# Redesigning a minibinder against YejF

The target is the bacterial ABC-type microcin C transport system duplicated ATPase subunit YejF, possibly a single domain of it.

Target sequence: MRRRMQIVFQDPYAALNPRMRVKQILTEPFEIHGERPPAGLASRLKGMLLTVGLDESALERFPHEFSGGQRQRINIARALALRPEFVVLDEPVSALDVSVGAQVVNLLRELQREYGLTYLFISHSMPLVRYLCDRVAVMQRGRLVELGECEQVCEAPREEYTRRLIAATPEMPAAM

Starting binder: MSEELKEFLKEVAEELYEDSLKDGNLYFIIAANANGKAFAVIAPIESKEIALAALEEAVREIEQ

Predicted complex (target, then binder):
């Protein structure tokens, strides 16, 4: 587990050991790195949960006692435990309902502003791209094919390759 | 880009490509977000080298 760079994986059930209480799950990064929070572990764990919109009662529970969205919030809290600078999010909302996924993405944006994080999202979701991004590049075989404003590239692509690629893209409902 | 980040991105690229072989996905979207910038790369991931190129492009754009 790197200190400055972290990965948050797609499947929150697979990412959280189902036989561990949340307290144990959130303690693990500190144990692996031999770190002691200055104000004490209990205080730090409560603060980590508050940061992701959960309360301290979560500490004594197991992952199966939470919704998919809540498990992803716990997973995010764990990934941020050591205050990394760079976080890769591999399909962070693909297993969630659209509205719940939007809540998780909004949480991630709030955390980014608060802590100055760099995110790298990996996704198949064009709605997520439209929600998150200002500009889009399309690449083929490691080479830039088209670059422009997100709306232009997604709605009115200039290159034929881009049109074919976007037409093959699975859609998610824009509403909710 | 630091050498530590380059090595990390190589690891990410390797996993991204290996997952693409399992999932059969035709492309990935890599969205980088930092410093008030948000930039995405859409690319078919046909090899580890192509995956790394896409990741590096996304990071390069938000570091400027």
């Amino acid at each position: 587990m790197r200190r400055r760079m972290q990965i948050v994986f797609q499947d929150p059930y697979a990412a959280l050991n189902p036989r561990m209480r949340v307290k144990q799950i959130l303690t693990e990064p500190f144990e692996i790195h031999g770190e002691r929070p200055p104000a004490g572990l209990a205080s730090r764990l409560k603060g980590m949960l508050l940061t992701v919109g959960l309360d301290e009662s979560a500490l004594e529970r197991f992952p199966h006692e939470f919704s998919g969205g809540q498990r992803q919030r716990i997973n995010i809290a764990r990934a941020l435990a050591l205050r990394p600078e760079f976080v890769v999010l591999d399909e962070p909302v693909s297993a969630l309902d659209v509205s719940v996924g939007a809540q998780v993405v909004n949480l991630l944006r709030e955390l980014q502003r608060e802590y100055g994080l760099t995110y790298l999202f990996i996704s198949h979701s064009m709605p997520l791209v439209r929600y998150l991004c200002d500009r889009v590049a399309v690449m083929q075989r490691g080479r830039l094919v088209e670059l422009g404003e997100c709306e232009q590239v997604c709605e009115a692509p200039r290159e034929e390759y881009t049109r074919r690629l976007i037409a093959a893209t699975p859609e998610m409902p824009a509403a909710m | 880009m630091s050498e530590e980040l380059k090595e990390f991105l190589k690891e990410v690229a390797e996993e991204l490509y290996e997952d693409s072989l399992k999932d059969g996905n035709l492309y990935f979207i890599i969205a980088a977000n930092a410093n008030g910038k948000a930039f995405a790369v859409i690319a078919p991931i046909e090899s580890k080298e192509i995956a790394l190129a896409a990741l590096e492009e996304a990071v390069r754009e938000i570091e400027q």

Every structure and binding outcome here is a computed prediction, not a measurement.

## Round 1

In the starting binder, our first template, loop residue N25 hydrogen-bonds to target H124, and I50 in helix 2 rests against target R141. What do N25Q and I50W do?

Predicted binding hardly changes, so the template stays. Q25 touches H124 without the hydrogen bond, while W50 meets target R141 and G142. The small loss and gain may cancel.

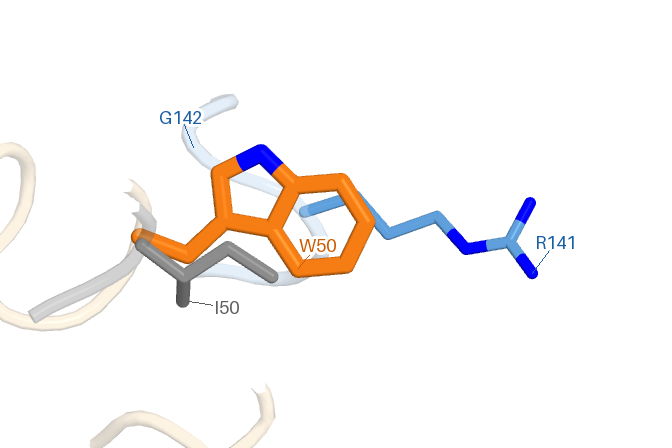
I50W beside target R141 and G142, with the old side chain gray, the new one orange and target residues blue. Dashes in these pictures mark polar contacts in a single prediction; some don't hold up in repeat predictions, and the text doesn't count them.

## Round 2

F8 in helix 1 nestles among target R2, M5, I7, F86 and V88, while I29 in strand 1 contacts target S123 through M126, plus V129. How do F8Y and I29N fare?

The pair underperforms in silico and is dropped. Y8 loses R2 and I7, and N29 hydrogen-bonds to S123 but packs only against V129. Both replacements add polarity to largely nonpolar contacts, so either could be responsible.

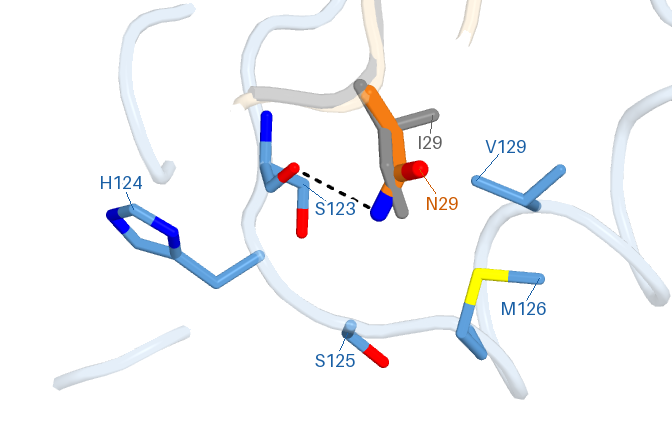
I29N near target S123 through M126 and V129.

## Round 3

E15 in helix 1 grazes target I7 and F9. A38 in strand 2 touches target C133 and pairs with the backbone of D134 and R135. What follows from E15H and A38S?

Together they are predicted to improve binding, and both enter the template. H15 meets F9 and hydrogen-bonds to target D90, while S38 keeps C133 but loses the backbone pairing. Histidine plausibly suits an aromatic and an acidic neighbor better than glutamate does, though its contribution is not isolated.

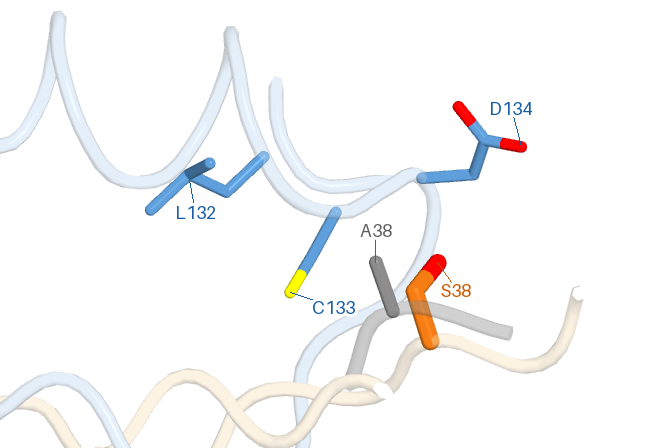
A38S beside target L132, C133 and D134.

## Round 4

L9 in helix 1 touches target F86, and F39 in strand 2 lies across target R135, A137 and L147. What happens with L9V and F39D?

The variant ties in silico and is not kept. V9 loses steady contact, and D39 sits near the like-charged target D134. New contacts from binder L26 to target H124 and L165 may compensate.

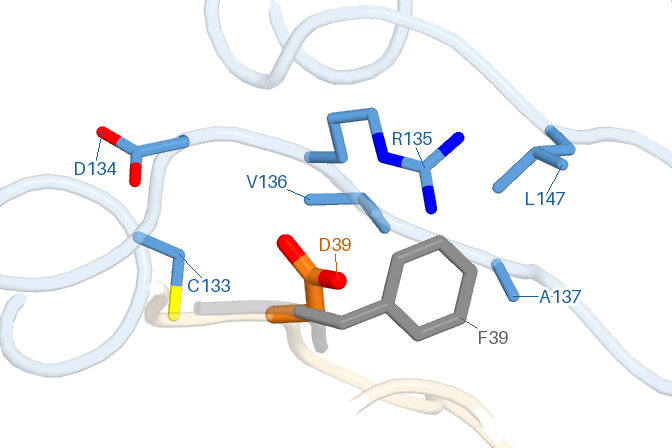
F39D with target C133 through A137 and L147.

## Round 5

E4 in helix 1 forms a salt bridge with target R4 and touches M5, while loop residue A34 meets target T118. How does the complex respond to E4F and A34L?

These replacements are predicted to destabilize it and are set aside. F4 only brushes R4 and M5, and L34 meets target G116 instead. Losing the charge pair is one plausible cost, alongside the lost contact between binder L9 and target F86.

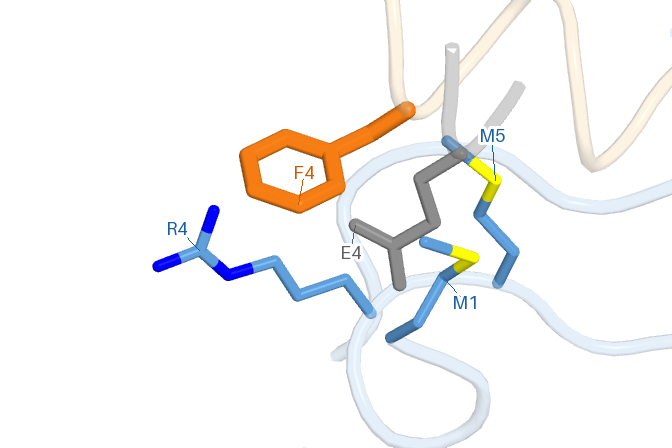
E4F near target M1, R4 and M5.

## Round 6

F28 in strand 1 leans on target I122, and I50 now has no steady partner. What comes of F28K and I50T?

This design outperforms the template in silico and replaces it. K28 forms a salt bridge with target E91, and T50 touches target R141. Polar side chains may suit these charged neighbors, but neither replacement can be credited alone.

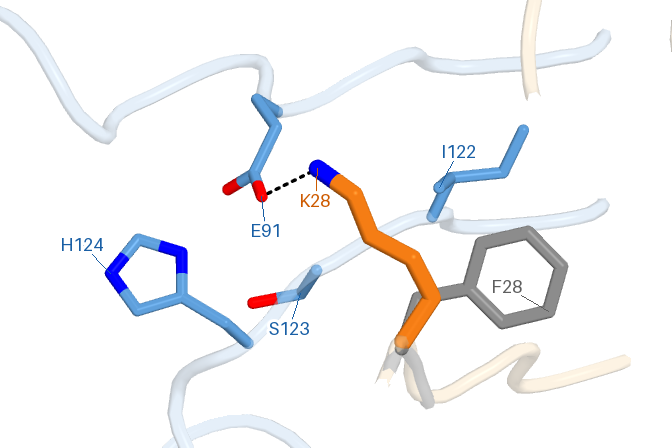
F28K among target E91, I122, S123 and H124.

## Round 7

Binder N25 touches target H124, T50 touches target R141, and E61 in helix 2 lacks a steady contact. A40 in strand 2 sits against target C133 and V136, pairing with the backbone of R135 and A137. Where do N25P, A40G, T50D and E61Q lead?

Predicted binding is about the same, and the template stands. P25 and D50 keep their partners, Q61 skims R135, and G40 retains the backbone bonds. Those bonds need no side chain, which may explain the tolerance for glycine.

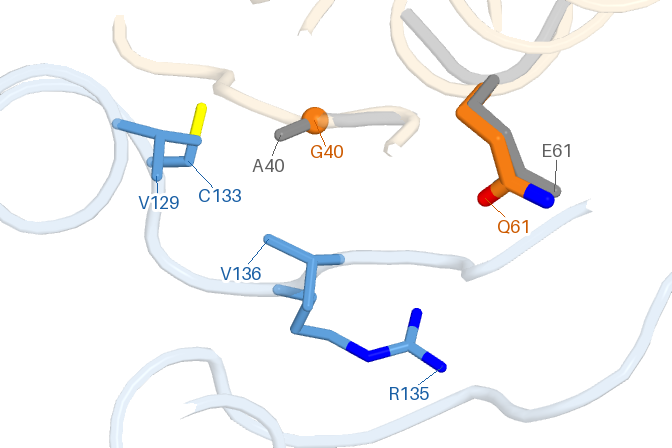
A40G and E61Q with target V129, C133, R135 and V136.

## Round 8

A32 in strand 1 lightly contacts target Y119, L120 and C133, and L55 in helix 2 grazes L120. Binder loop residue N35 has no steady partner, while A40 still meets target C133 and V136. What about A32T, N35K, A40G and L55Q?

The set is predicted to stabilize the complex and becomes the template. T32 hydrogen-bonds to target Q112 and the Y119 backbone, Q55 settles against L120, G40 keeps its backbone bonds, and K35 remains free. T32 now holds bonds that binder N33 made at the start, suggesting that strand 1 has slid by one residue. That may help, though no single replacement is isolated.

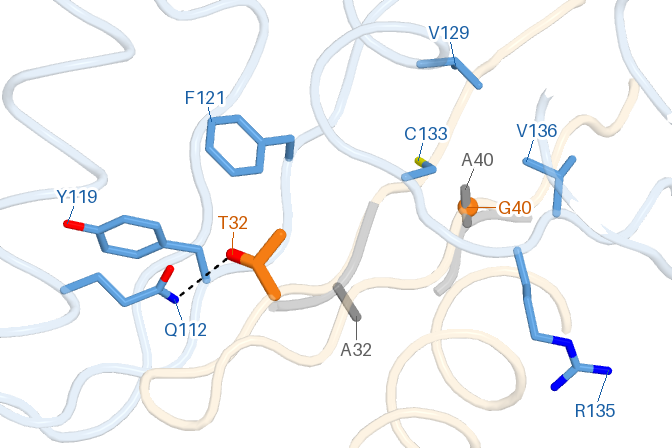
A40G and A32T with target residues including Q112, Y119, C133 and R135.

## Round 9

On strand 2, F39 covers target R135, V136, A137 and L147, and A43 touches target M139. What is the effect of F39Y and A43L?

They are predicted to impair binding and are not retained. Both residues keep their partners, so local contacts do not explain the result. Farther away, binder G24 loses its hydrogen bond to target H124.

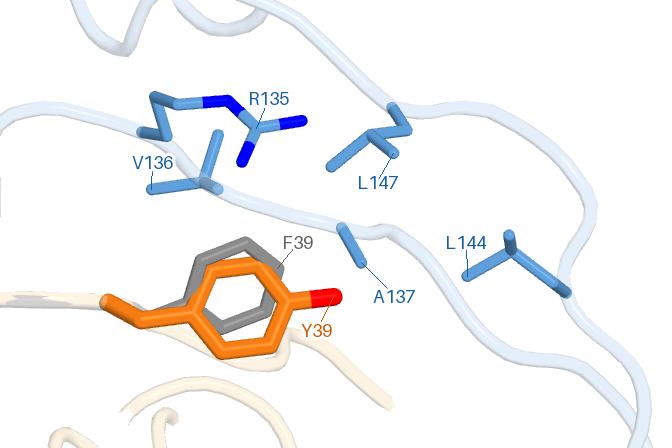
F39Y against target R135 through A137, L144 and L147.

## Round 10

Binder F8 now contacts target R2, M5, Q6, F86 and V88, while F39 covers the patch around target A137. How do F8Q and F39D compare?

They underperform by a wide margin in silico, leaving the template in place. Q8 scarcely reaches M5, D39 has no steady contact, and the binder shifts, losing other helix 1 contacts. Since F39D is tolerated in round 4, on an earlier template, F8Q or the loss of both rings is the likelier cause.

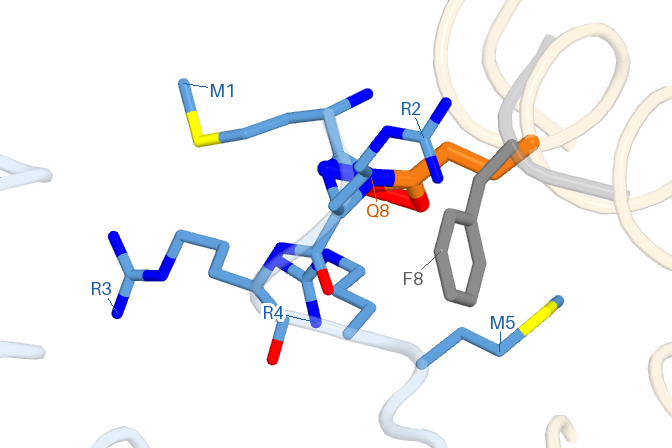
F8Q near target M1 through M5, with the old binder laid onto the new pose.

## Round 11

Binder H15 touches target F9 and hydrogen-bonds to D90, and F39 lies on its patch around target A137. What do H15E and F39Y bring?

The result is a draw in silico, so neither is adopted. E15 has no steady contact, and Y39 keeps target R135, A137 and L147. Histidine therefore seems dispensable here, and the tolerance for tyrosine casts suspicion on A43L in round 9.

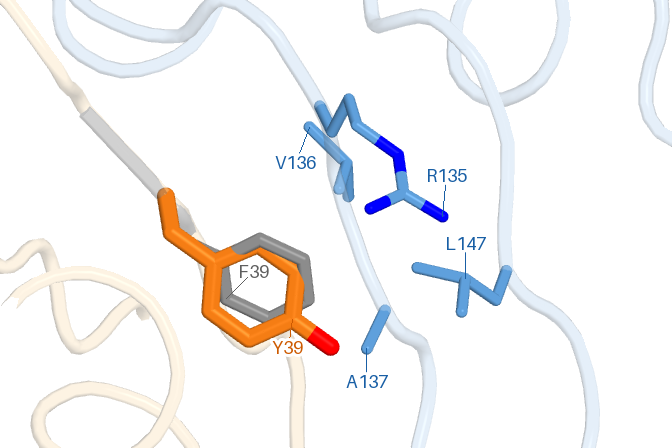
F39Y beside target R135, V136, A137 and L147.

## Round 12

I30 in strand 1 pairs with the backbone of target F121 and packs among F121, L128, V129, L132 and C133. L16 in helix 1 brushes target I122, N33 in strand 1 skims target Q112, L117 and T118, and Q55 meets target L120. What results from L16I, I30V, N33L and Q55M?

The combination is predicted to impair binding severely and is discarded. I16 contacts I122 and M55 keeps L120, but V30 leaves the hydrophobic cluster for L120. L33 touches F121 and pairs with target Y119. Strand 1 appears to have slipped out of a favorable alignment.

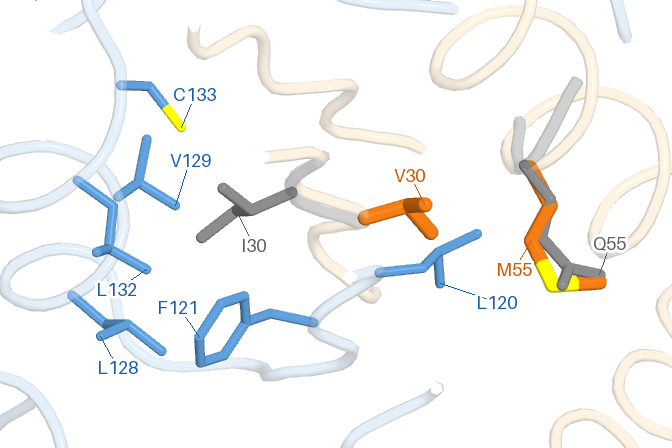
I30V and Q55M with target L120, F121, L128, V129, L132 and C133.

## Round 13

Binder F8 fills its site around target M5, F86 and V88, and E57 in helix 2 touches target M139. What if they trade side chains, through F8E and E57F?

Predicted stability is essentially unchanged, and the template remains. E8 keeps only M5, while F57 covers target A137 and M139. The added nonpolar packing may offset what helix 1 gives up.

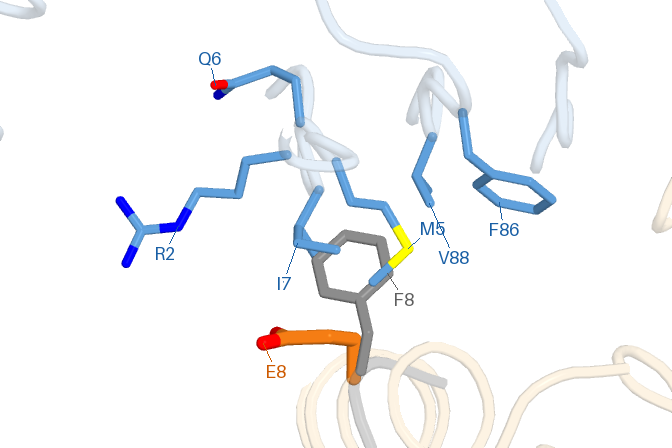
F8E among target R2, M5, Q6, I7, F86 and V88.

## Round 14

L5 in helix 1 rests on target M5 and F86, and binder S38 hydrogen-bonds to target L132 and D134. How do L5F and S38Y perform?

They are predicted to destabilize the complex greatly and are rejected. F5 keeps both partners, while Y38 reaches target R109, F121 and L132 and pairs with the D134 and R135 backbone. However, binder E11 loses its salt bridge to target R2, and binder L9 leaves F86. The extra bulk may disturb the wider fit.

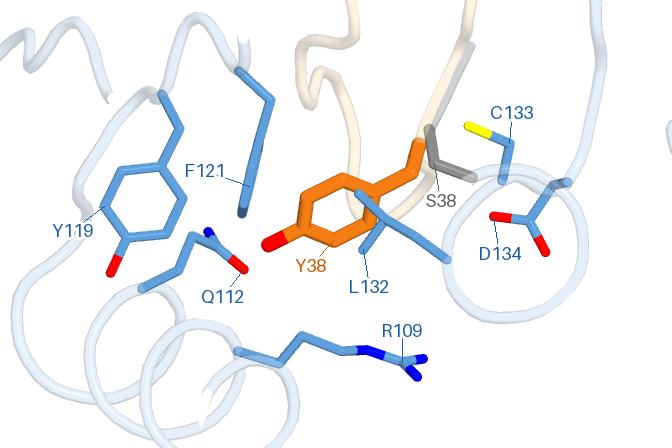
S38Y with target residues including R109, F121, L132 and D134.

## Round 15

The binder's F8 and F39 rings lie on their patches around target M5 and A137, respectively. What do F8E and F39L change?

This variant underperforms in silico and is not carried forward. E8 keeps M5 and forms a salt bridge with target R2, while L39 touches only target R135 and V136. The new charge pair apparently cannot repay reduced packing at both sites.

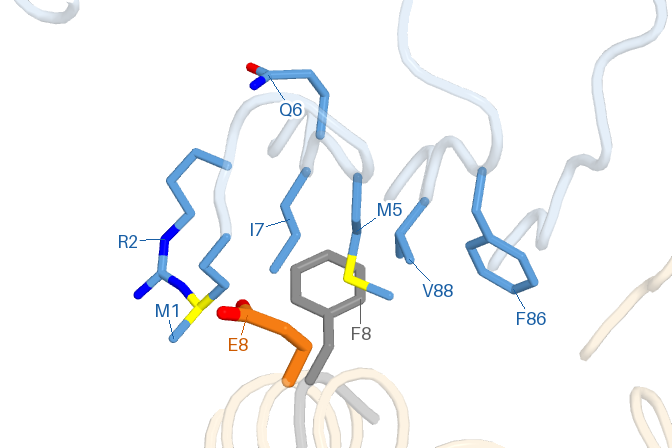
F8E with target residues including R2, M5, F86 and V88.

## Round 16

In helix 1, L5 contacts target M5 and F86, and E7 grazes target R2. In the binder's loops, A34 touches target Q112 and G116 and pairs with the L117 backbone, while E46 brushes target R141. What happens under L5G, E7R, A34E and E46F?

They are predicted to impair binding sharply, and the template holds. The binder cannot be placed reliably, so its contacts are unknown. Glycine removes a nonpolar side chain and tends to weaken helices, but any of the four could contribute.

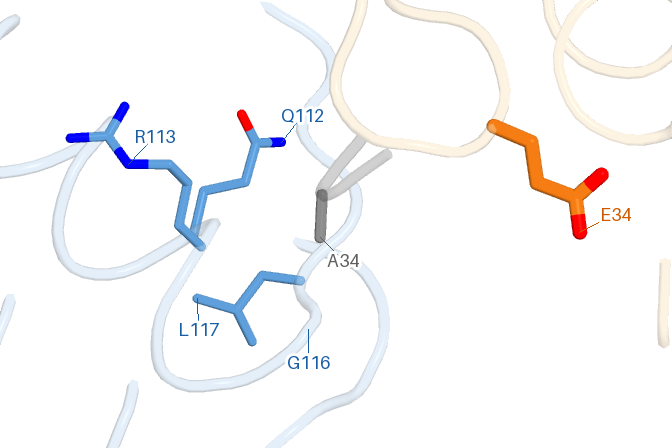
A34E near target Q112, R113, G116 and L117, with the variant laid onto the earlier design's pose.

## Round 17

Binder F8 sits by target M5, and loop residue D23 makes a backbone hydrogen bond to target H124. T32 bonds to target Q112 and Y119, and P44 in strand 2 touches target L165. How do F8D, D23Q, T32D and P44F turn out?

The set underperforms badly in silico and is dropped. No trustworthy binding arrangement emerges. Charge in a greasy site and aspartate's poor fit to strands are possible reasons.

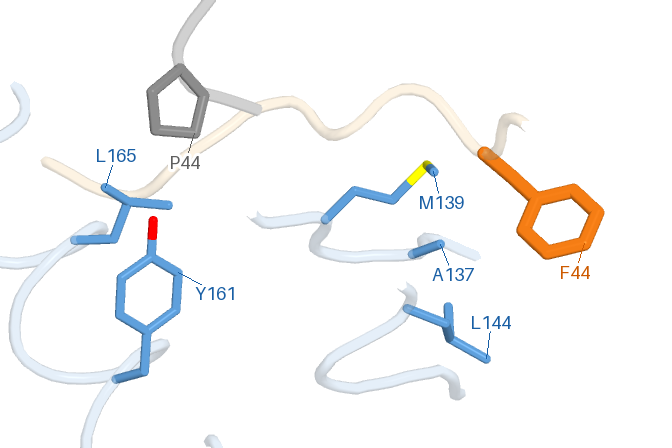
P44F near target A137, M139, L144, Y161 and L165, with the variant laid onto the earlier design's pose.

## Round 18

Binder L5 and F8 share target M5 and F86. On strand 1, L26 meets target L165 and N33 lightly touches target Q112. What is the verdict on L5Q, F8E, L26K and N33D?

They are predicted to destabilize the complex strongly, and none is kept. K26 retains L165 and the D33 backbone bonds to Q112, but Q5 and E8 hardly reach the target, and binder E11 loses its salt bridge. Stripping the nonpolar face of helix 1 is the likely cost.

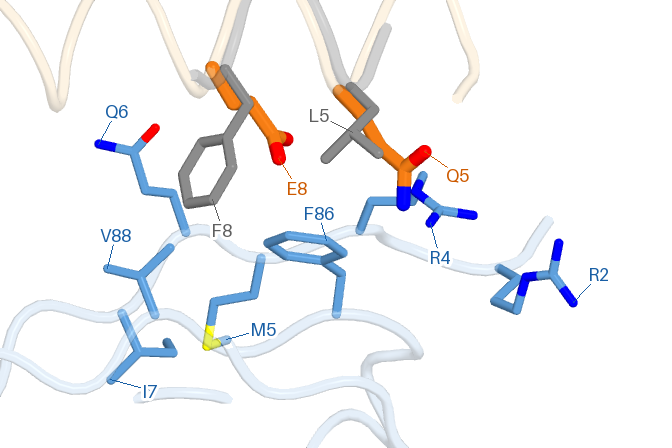
F8E and L5Q with target residues including R2, M5, F86 and V88.

## What the target wants

The best design comes from round 8 and far outperforms the start in silico. It carries E15H, F28K, A32T, N35K, A38S, A40G, I50T and L55Q.

Final binder: MSEELKEFLKEVAEHLYEDSLKDGNLYKIIATNAKGKSFGVIAPIESKETALAAQEEAVREIEQ

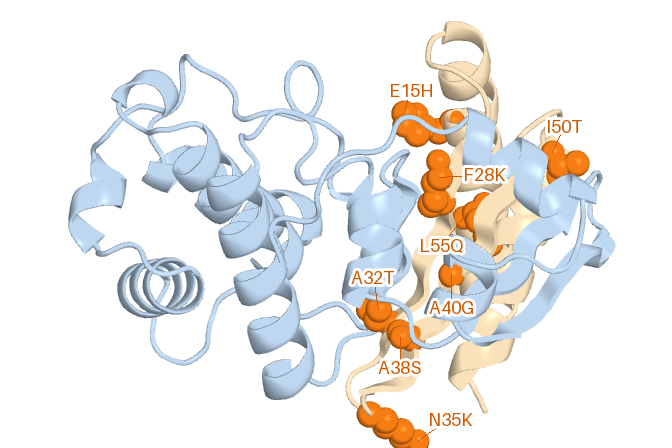
The final complex, with the target pale blue, the binder pale orange and side chains that differ from the start as orange spheres.

The predictions favor two binder strands that pair with the target's backbone. K28, I30 and T32 bond to target S123, F121 and Y119, while G40 and I42 bond to target R135, A137 and M139. The favored arrangement has isoleucine at 30 in the hydrophobic cluster around target F121, threonine at 32 reaching target Q112, and small residues at 38, 40 and 43. K28 ends up against target H124, M126 and V129, without its earlier salt bridge.

On helix 1, the predictions favor nonpolar L5, F8, L9 and V12 over target M5, F86 and V88, with acidic E11 beside target R2. An aromatic ring at binder position 39 best covers target A137 and L147.

Either ring, F8 or F39, can be lost in some combinations, but both variants lacking the two are predicted to bind less well. Other changes to avoid, each tested only alongside others, are glycine or a polar residue at 5, bulk at 5 and 38 together, and replacements that pull position 30 out of its cluster.